Biochemist: What surface of the target does this antibody cover?

Structural biologist: A largely helical face of an HPr family phosphocarrier protein from Butyricicoccus, combining a hydrophobic patch with polar neighbours. All structures and binding effects here are computed predictions, not laboratory measurements.

Biochemist: Here are the sequences, numbered sequentially along each chain rather than by an antibody convention.

Target: KKEVPIQMITIEHTVSESVFVHAQVAAELTQKIKPLSSTVRLVKDNASVDANSILSIIGMSIKGGDHISFILSGDSEKQDAKTLSAYLSEKL

Starting antibody Fv: VH: EVQLVESGGGLVQPGRSLRLSCTTSGFTFSDYLMSWFRQAPGKGLEWVGFIVSTEDIVTAEYAAFVKGRFTISRDDSRSIAYLQMTSLKPEDTAVYYCSRLEFGENGDYYWGQGTLVTVSS VL: DILMTQTPLSLSVTPGQPASISCKSSQSLLASKTITFLYWYLQKPGQSPQLLIYEASKRYSGVPERFSGSGSGTDFTLKIRRVEAEDVGVYYCMQIAHNSYTFGQGTKVEIK

Predicted structure:
């Protein structure tokens, strides 16, 4: 029996003041995350949800100025983190 | 005031098709995820699917029982959501509801009055 | 694959007496200590569903104070302190934590 080291990358992001995360924004975010091979969780405050869940993202009530983070886990987590960071910086 | 009105229900024979409409007003329709639910007579509530528009594409998700037979679509310019049902079975007999459900601190929860679909010979 | 189990499935209550309905989920609905993706609906005879409780314990606008929700994780309770005739109908718990809406089987509340 072999233990595998925990692999995770956390991206921190502050949501742009002009952004409201409604259903449309949540759907766009999941479209960006769905092609990634990493498991991605979205965190706001102490709440953690599956970042592929449109309904859960809407339920997080994310708005401008909120501090959120994404936790990526998987063999491609470094590349996936770069991809997601670029999207967040440009769109969120 | 937010309004959701379902229409298009009625009596249809097994194997036939029917399109339901959810006509909306009082909000910016294109910003919202729209859901369809159903309730067979004397039974509980069951989710059918939801649809949301993005800048580039329209995304829909469906309950497992629906796959392949129902299609959810929307016309954002007319503020209407649709449920296209094909290959209807007697077990599809239900009141169908559309809803706009926004979850979270300032969420609003709206359901239409429903439209009855009866699938019978 | 979320299973939502309500107990009891039927409840006969004398007006003015308390009622309690349990809802158990097969997986945790907890997002944080303050956010739980569990909702309670009431469907009165001949009507569409109406929201009573959101996020396990928060009353929706216009819902009487006699309704309260509690619980976290997988075990949830809806309580009615003093049942009134207008409270008859079927009560459902519902979850959204797993990118689907899943309802419990419903609890029919009747006046005895």
């Amino acid at each position: 029996k072999k233990e595998v080291p925990i692999q995770m990358i956390t991206i921190e992001h502050t949501v742009s003041e002009s952004v409201f995360v409604h259903a449309q924004v949540a759907a766009e975010l999941t479209q960006k995350i769905k092609p990634l091979s990493s498991t991605v969780r979205l965190v706001k405050d102490n709440a953690s949800v599956d970042a592929n869940s449109i309904l859960s993202i809407i339920g997080m009530s994310i708005k401008g100025g909120d501090h959120i983070s994404f936790i990526l886990s998987g063999d491609s987590e470094k590349q996936d983190a770069k991809t997601l960071s670029a999207y967040l910086s440009e769109k969120l | 005031e937010v309004q959701l009105v379902e229409s298009g229900g009625g009596l249809v024979q097994p194997g036939r098709s029917l399109r339901l409409s959810c006509t909306t007003s009082g909000f910016t329709f294109s910003d919202y995820l729209m859901s369809w639910f159903r309730q067979a007579p004397g039974k509980g509530l069951e989710w059918v699917g939801f649809i949301v528009s993005t800048e580039d594409i329209v995304t829909a998700e469906y309950a497992a029982f629906v796959k392949g037979r129902f299609t959810i679509s929307r016309d954002d310019s007319r503020s209407i959501a649709y449920l296209q049902m094909t290959s209807l079975k007697p077990e599809d007999t239900a009141v169908y509801y559309c809803s706009r459900l926004e979850f979270g601190e300032n969420g609003d929860y709206y359901w239409g009055q429903g439209t009855l679909v009866t699938v019978s010979s | 694959d979320i299973l939502m189990t309500q107990t009891p499935l039927s409840l006969s209550v004398t007006p003015g007496q308390p009622a309690s309905i349990s809802c158990k989920s097969s997986q945790s609905l907890l997002a944080s200590k303050t956010i739980t993706f569990l909702y309670w609906y009431l469907q009165k005879p001949g009507q569409s569903p109406q929201l009573l409780i959101y996020e396990a314990s928060k009353r929706y606008s216009g819902v009487p104070e006699r309704f309260s929700g509690s619980g976290s994780g997988t075990d949830f309770t809806l309580k009615i302190r003093r049942v009134e005739a207008e409270d008859v109908g079927v009560y459902y718990c519902m979850q959204i934590a797993h990118n689907s809406y899943t309802f419990g089987q419903g609890t029919k509340v009747e006046i005895k």

What would you expect heavy-chain p.Leu33Ser, in CDR-H1, and light-chain p.Tyr101Arg, in CDR-L3, to do to binding?

Structural biologist: They are predicted to weaken it greatly. Both original side chains rest against target Leu55, and the variant has no reliably modelled position. A small hydroxyl and a positive charge presumably make poor partners for leucine, though I cannot separate their effects.

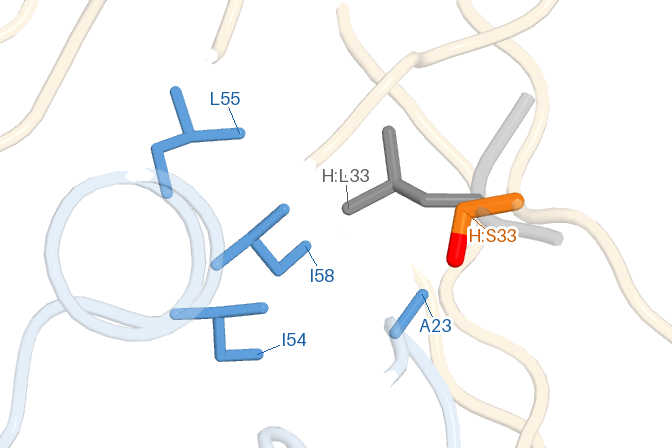
Heavy-chain p.Leu33Ser is laid onto the earlier pose near target Leu55, with the old side chain gray, the new orange and target residues blue. Only one of the repeated predictions is pictured each time, with dashes for its possible hydrogen bonds; the text follows the consensus of the predictions, so the two can differ.

Biochemist: Does heavy-chain p.Asp31Gln with p.Thr54Tyr outperform the incumbent, our best design so far?

Structural biologist: No, predicted performance is on par. Heavy-chain position 31 only grazes the target either way. In CDR-H2, Thr54 lies against target Ala27, Glu28 and Gln31, whereas tyrosine contacts Gln24 and Glu28, hydrogen-bonding to the latter. That looks like an even trade.

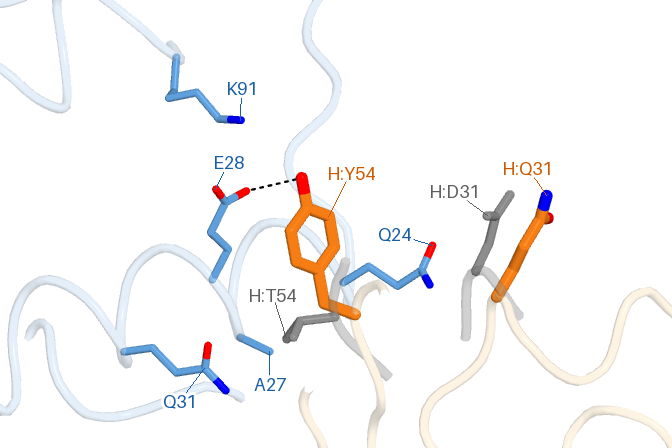
Heavy-chain p.Thr54Tyr and p.Asp31Gln are shown near target Gln24 and Glu28.

Biochemist: Do heavy-chain p.Thr54Asn and light-chain p.Asn99Glu improve recognition?

Structural biologist: No, predicted recognition worsens. Heavy-chain Asn54 gains a hydrogen bond to target Glu28. But light-chain Asn99, in CDR-L3, hydrogen-bonds with target Ser53 and the backbone of Ile54 and Leu55, while glutamate merely leans on Ser53. It may be too long to fit.

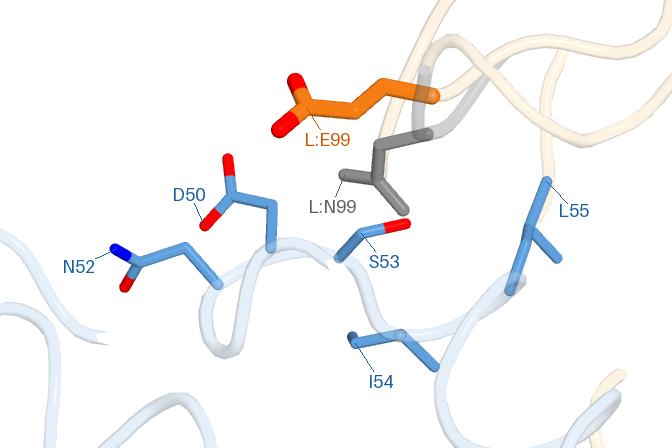
Light-chain p.Asn99Glu is shown beside target Ser53, Ile54 and Leu55.

Biochemist: What should heavy-chain p.Leu33Gln and light-chain p.Phe37Tyr do to binding?

Structural biologist: They are expected to weaken it sharply. Heavy-chain Leu33 covers target Leu55, and light-chain Phe37, in CDR-L1, covers target Val49, Ser56 and Gly59. Both changes add polarity to packed surfaces, but without a dependable modelled complex I cannot apportion the loss.

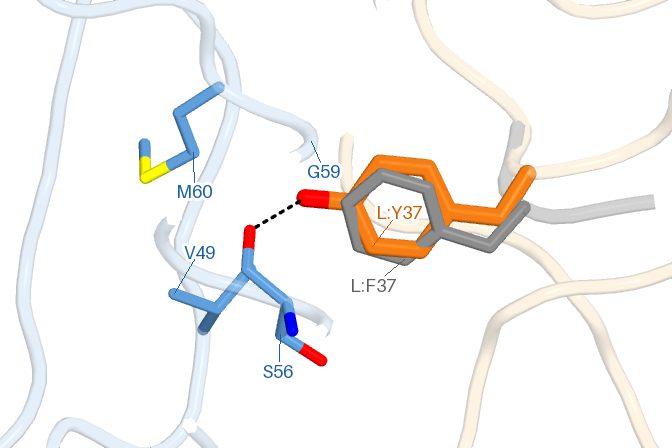
Light-chain p.Phe37Tyr is shown with target Val49, Ser56 and Gly59.

Biochemist: Would heavy-chain p.Ser30Asp with light-chain p.Asn99Glu beat the incumbent?

Structural biologist: No, it is predicted to underperform. Heavy-chain position 30, in CDR-H1, only brushes target Gln24 either way. Light-chain Glu99 again forfeits asparagine's hydrogen bonds, and neighbouring Ala97 loses its bond to target Ser56, making the glutamate the likelier cause.

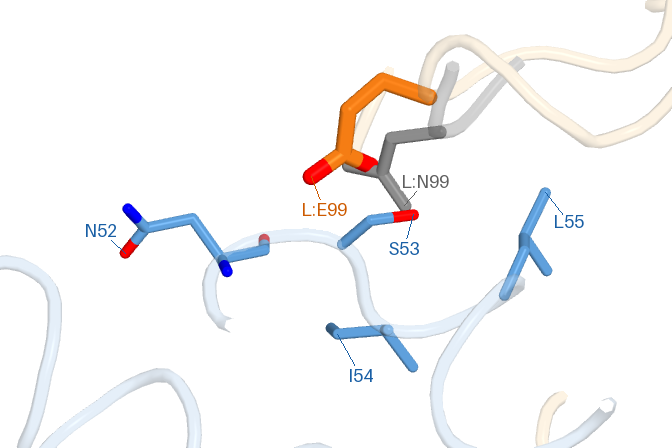
Light-chain p.Asn99Glu is shown near target Asn52 through Leu55.

Biochemist: Is recognition improved by heavy-chain p.Leu33Gln with light-chain p.Asn99Ala?

Structural biologist: No, it is predicted to be far worse, with no trustworthy placement. Glutamine puts a polar group where leucine meets target Leu55, and alanine cannot supply asparagine's side-chain hydrogen bonds. Either could matter.

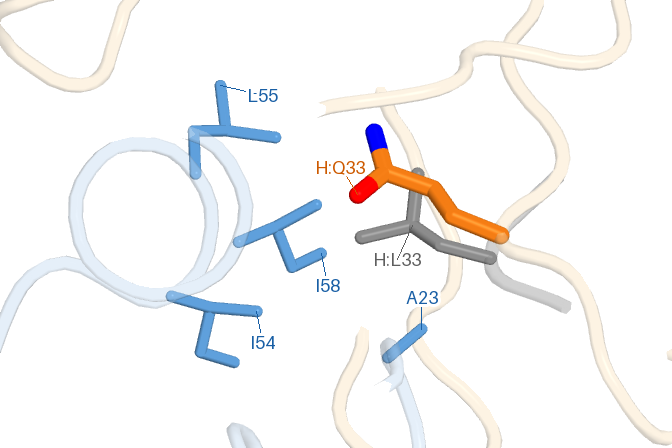
Heavy-chain p.Leu33Gln is laid onto the earlier pose beside target Leu55 and Ile58.

Biochemist: What do you expect from heavy-chain p.Thr59Ile and light-chain p.Ile35Lys?

Structural biologist: Predicted binding is stronger, so both carry forward. In CDR-H2, isoleucine trades threonine's hydrogen bond to target Gln31 for packing against Gln31 and Ile54. In CDR-L1, Ile35 hardly reaches target Ala47, whereas lysine lies along Ala47 and Met60 and hydrogen-bonds to the Gly59 backbone. Both plausibly extend the hydrophobic contact.

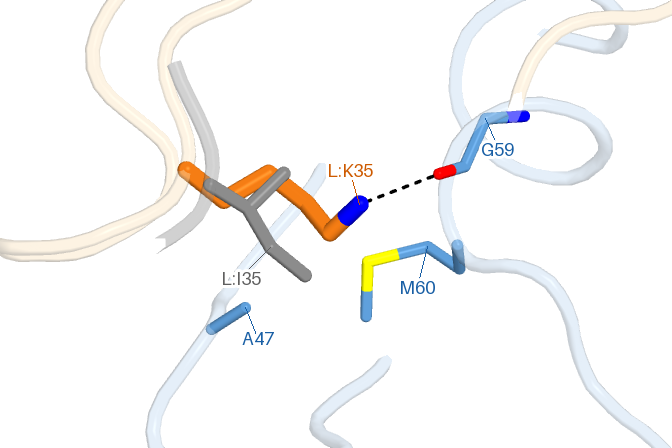
Light-chain p.Ile35Lys is shown with target Ala47, Gly59 and Met60.

Biochemist: Does heavy-chain p.Ser30Asp with p.Gly104Ala outperform this new incumbent?

Structural biologist: No, they are computed to be level. Heavy-chain position 30 stays peripheral. In CDR-H3, Gly104 skims target Ser61, and alanine also skims Ile58 and Gly59, apparently too lightly to matter.

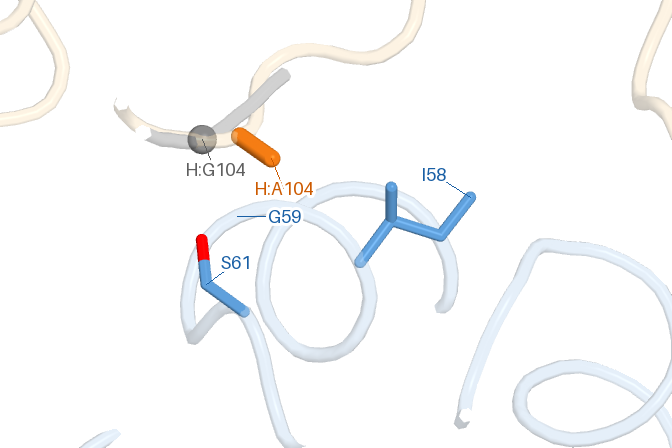
Heavy-chain p.Gly104Ala is shown near target Ile58, Gly59 and Ser61.

Biochemist: Do heavy-chain p.Leu33Tyr and light-chain p.Ala97His confer better recognition?

Structural biologist: No, modelled recognition declines. Tyrosine extends leucine's contact with target Leu55 to Ala23 and Ile58. However, light-chain His97 loses alanine's backbone hydrogen bond to target Ser56 and finds no stable partner, although light-chain His98 gains a bond to Ser53. Either larger side chain might disturb the fit.

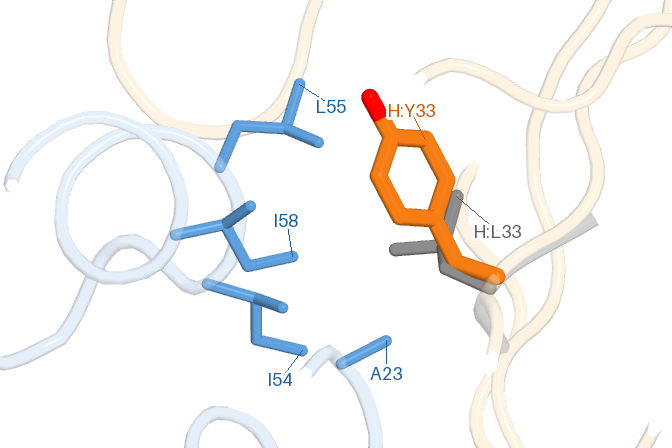
Heavy-chain p.Leu33Tyr is shown with target Ala23, Leu55 and Ile58.

Biochemist: How would heavy-chain p.Thr54Tyr and p.Gly104Asn affect binding?

Structural biologist: Very little, according to the prediction. Tyrosine adds target Gln24 and Gln31 to threonine's contacts with Ala27 and Glu28, but heavy-chain Glu55 and Ile57 lose contacts nearby, perhaps cancelling the gain. Heavy-chain Asn104, like glycine, only brushes target Ser61.

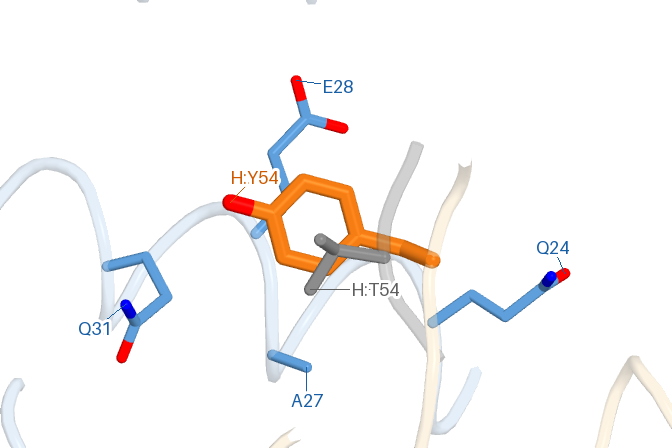
Heavy-chain p.Thr54Tyr is shown beside target Gln24, Ala27, Glu28 and Gln31.

Biochemist: Is heavy-chain p.Ser30Ala with light-chain p.Lys35Leu ahead of the incumbent?

Structural biologist: No, the prediction is about even. Heavy-chain Ala30 remains marginal. Light-chain Leu35 keeps target Met60 but gives up lysine's contacts with Ala47 and Gly59, suggesting that the charge and its hydrogen bond are dispensable.

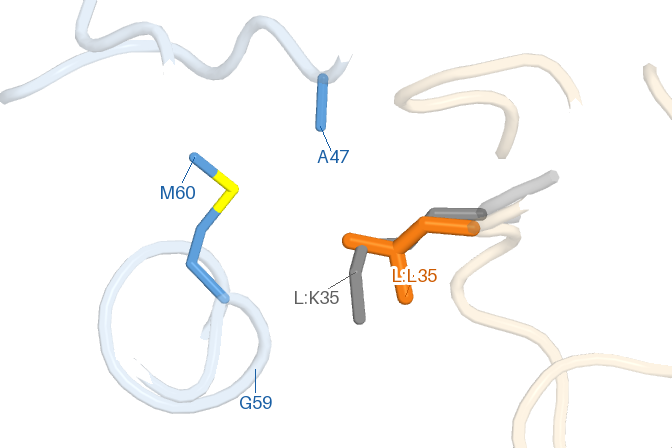
Light-chain p.Lys35Leu is shown with target Ala47, Gly59 and Met60.

Biochemist: Does recognition improve with light-chain p.Ala31Leu and p.Asn99Arg?

Structural biologist: No, it is predicted to worsen. In CDR-L1, leucine packs against target Val49 but loses alanine's backbone pairing with Ser48 on that strand. Arginine, like glutamate, keeps only contact with target Ser53, and light-chain Ala97 loses its bond to Ser56. Long side chains of either charge seem unsuitable at light-chain position 99.

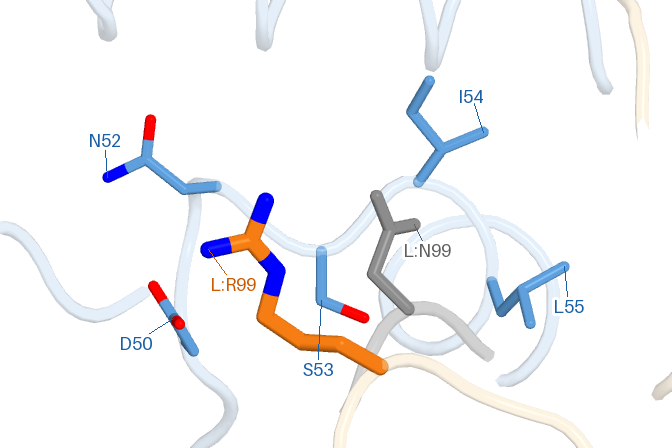
Light-chain p.Asn99Arg is shown near target Ser53, Ile54 and Leu55.

Biochemist: What would heavy-chain p.Val52Asp and p.Ile57Leu, both in CDR-H2, do?

Structural biologist: They are predicted to weaken binding severely. Leucine keeps isoleucine's contact with target Gln31, and aspartate keeps valine's with Ala23 and Ala27. I suspect the cost of burying a charge against those alanines, though heavy-chain Glu55 also loses its backbone hydrogen bond to target Glu28.

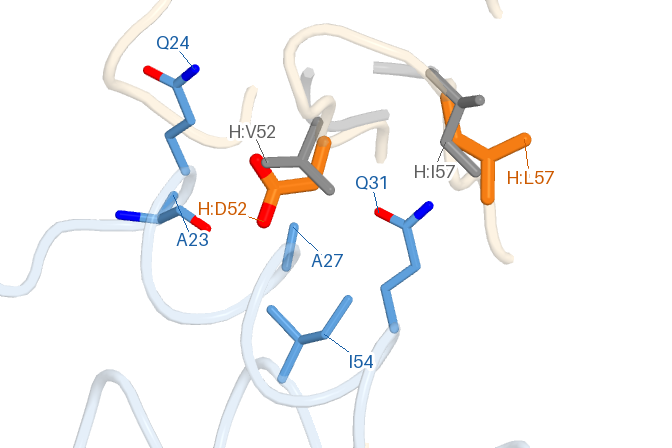
Heavy-chain p.Val52Asp and p.Ile57Leu are shown with target Ala23, Ala27 and Gln31.

Biochemist: Does heavy-chain p.Thr54Trp with p.Glu55His surpass the incumbent?

Structural biologist: No, it falls behind in the prediction. Tryptophan contacts target Gln24 and Glu28 instead of Ala27 and Glu28. Histidine removes the like-charge clash with target Glu28, but also glutamate's backbone hydrogen bond there and its salt bridge to Lys91. Those losses may outweigh the relief.

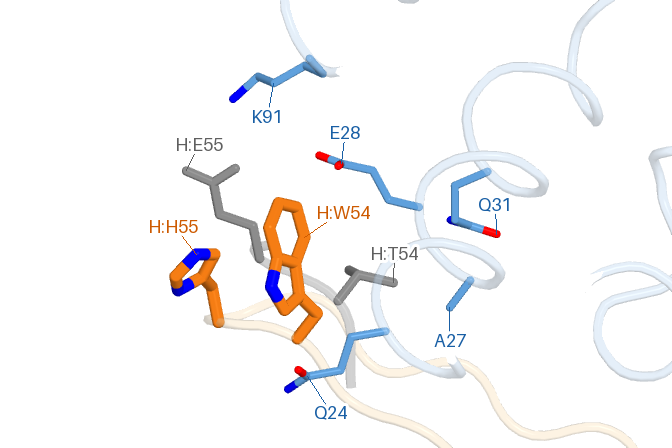
Heavy-chain p.Thr54Trp and p.Glu55His are shown near target Glu28 and Lys91.

Biochemist: Do light-chain p.Phe37Gln and p.Asn99Asp improve recognition?

Structural biologist: Yes, predicted recognition improves, and both carry forward. Aspartate retains the bonds to the target Ile54 and Leu55 backbone, hydrogen-bonds to Ser53 and adds packing on Ile54. It matches asparagine's length, and its charge plausibly suits the start of a helix. Glutamine gives up phenylalanine's packing, only grazing target Leu55 and Gly59. The antibody also shifts, bringing heavy-chain Glu102 and Phe103 onto target His22, so neither change earns sole credit.

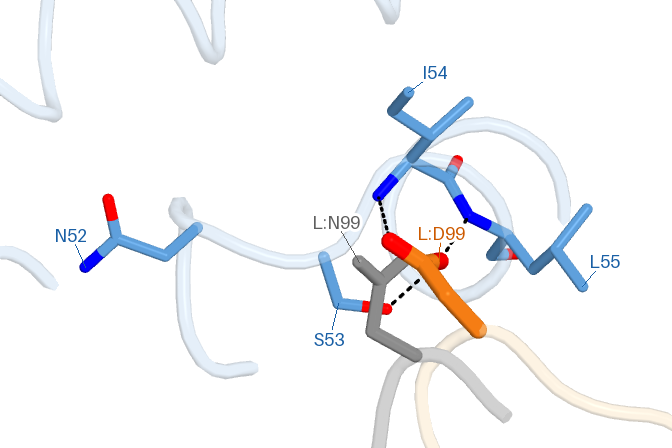
Light-chain p.Asn99Asp is shown beside target Ser53, Ile54 and Leu55.

Biochemist: What do you anticipate from heavy-chain p.Leu33Val and p.Ser53Gln?

Structural biologist: Predicted binding is much weaker. Heavy-chain Leu33 now rests on target Ala23, whereas valine meets Leu55. In CDR-H2, glutamine keeps serine's backbone bond to target Gln24, but neighbouring Thr54 and Glu55 lose contacts with target Ala27 and Glu28. The contacts don't readily explain so large a drop.

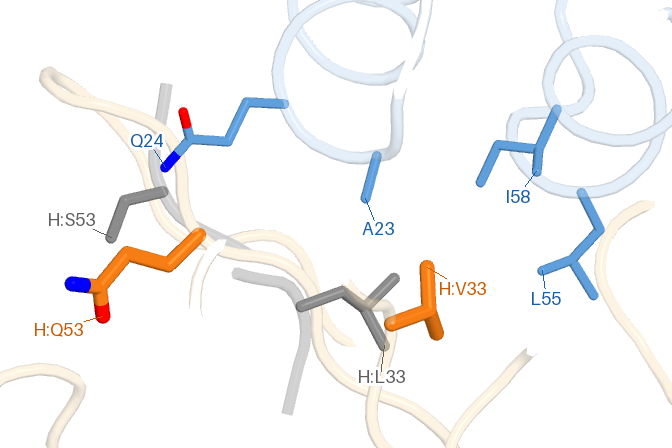
Heavy-chain p.Leu33Val and p.Ser53Gln are shown with target Ala23, Gln24 and Leu55.

Biochemist: Does heavy-chain p.Phe103Ile with light-chain p.His98Gly outperform the incumbent?

Structural biologist: Yes, it is predicted to, and both are kept. In CDR-H3, isoleucine abandons phenylalanine's packing on target Phe20 and His22 and just skims Gly59. In CDR-L3, glycine loses histidine's packing on target Ser53 but keeps the backbone bond. Meanwhile heavy-chain Tyr32 reaches target His22, and heavy-chain Asp31 pairs with the backbone of Ala23 and Gln24. Less bulk may let the loops settle closer.

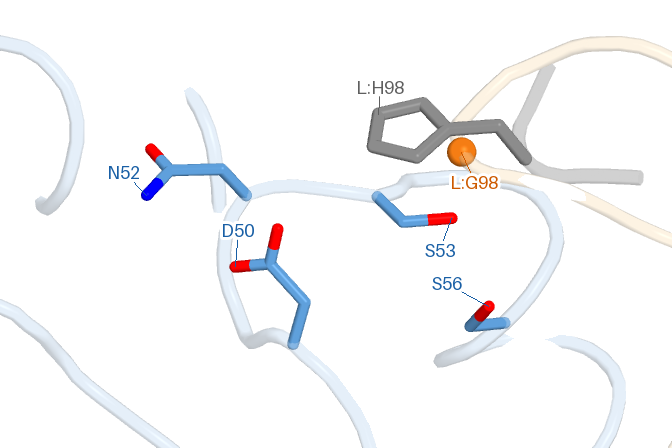
Light-chain p.His98Gly is shown near target Asn52, Ser53 and Ser56.

Biochemist: Which design is best overall?

Structural biologist: That last one, confidently modelled and predicted to bind far better than the start. It carries heavy-chain p.Thr59Ile and p.Phe103Ile, and light-chain p.Ile35Lys, p.Phe37Gln, p.His98Gly and p.Asn99Asp.

Final sequence: VH: EVQLVESGGGLVQPGRSLRLSCTTSGFTFSDYLMSWFRQAPGKGLEWVGFIVSTEDIVIAEYAAFVKGRFTISRDDSRSIAYLQMTSLKPEDTAVYYCSRLEIGENGDYYWGQGTLVTVSS VL: DILMTQTPLSLSVTPGQPASISCKSSQSLLASKTKTQLYWYLQKPGQSPQLLIYEASKRYSGVPERFSGSGSGTDFTLKIRRVEAEDVGVYYCMQIAGDSYTFGQGTKVEIK

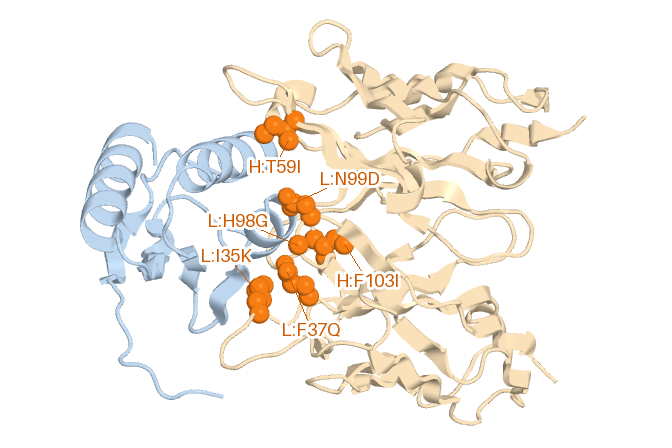
The whole final complex shows the target in pale blue, the binder in pale orange and the changed side chains as orange spheres.

Biochemist: So what does this target want from a binder?

Structural biologist: The predictions favor hydrophobic cover over target Ile54, Leu55 and Ile58, supplied by heavy-chain Leu33, Phe50 and Ile59 and light-chain Ile96 and Tyr101. Target Ala23 and Ala27 appear to prefer a nonpolar partner such as heavy-chain Val52. The helix start beside target Ser53 suits a short hydrogen-bond acceptor, aspartate or asparagine, at light-chain position 99.

Around that core, light-chain position 35 takes lysine or leucine against target Met60, light-chain Gln37 hydrogen-bonds to target Ser56, and heavy-chain Asp31, Tyr32 and Glu102 gather around target His22. Heavy-chain positions 30 and 104 seem tolerant.

Because the changes come in pairs, individual blame is inferred. Still, the predictions argue against replacing heavy-chain Leu33, burying a charge at heavy-chain position 52, giving up the contacts of heavy-chain Glu55, or placing a long side chain at light-chain position 99.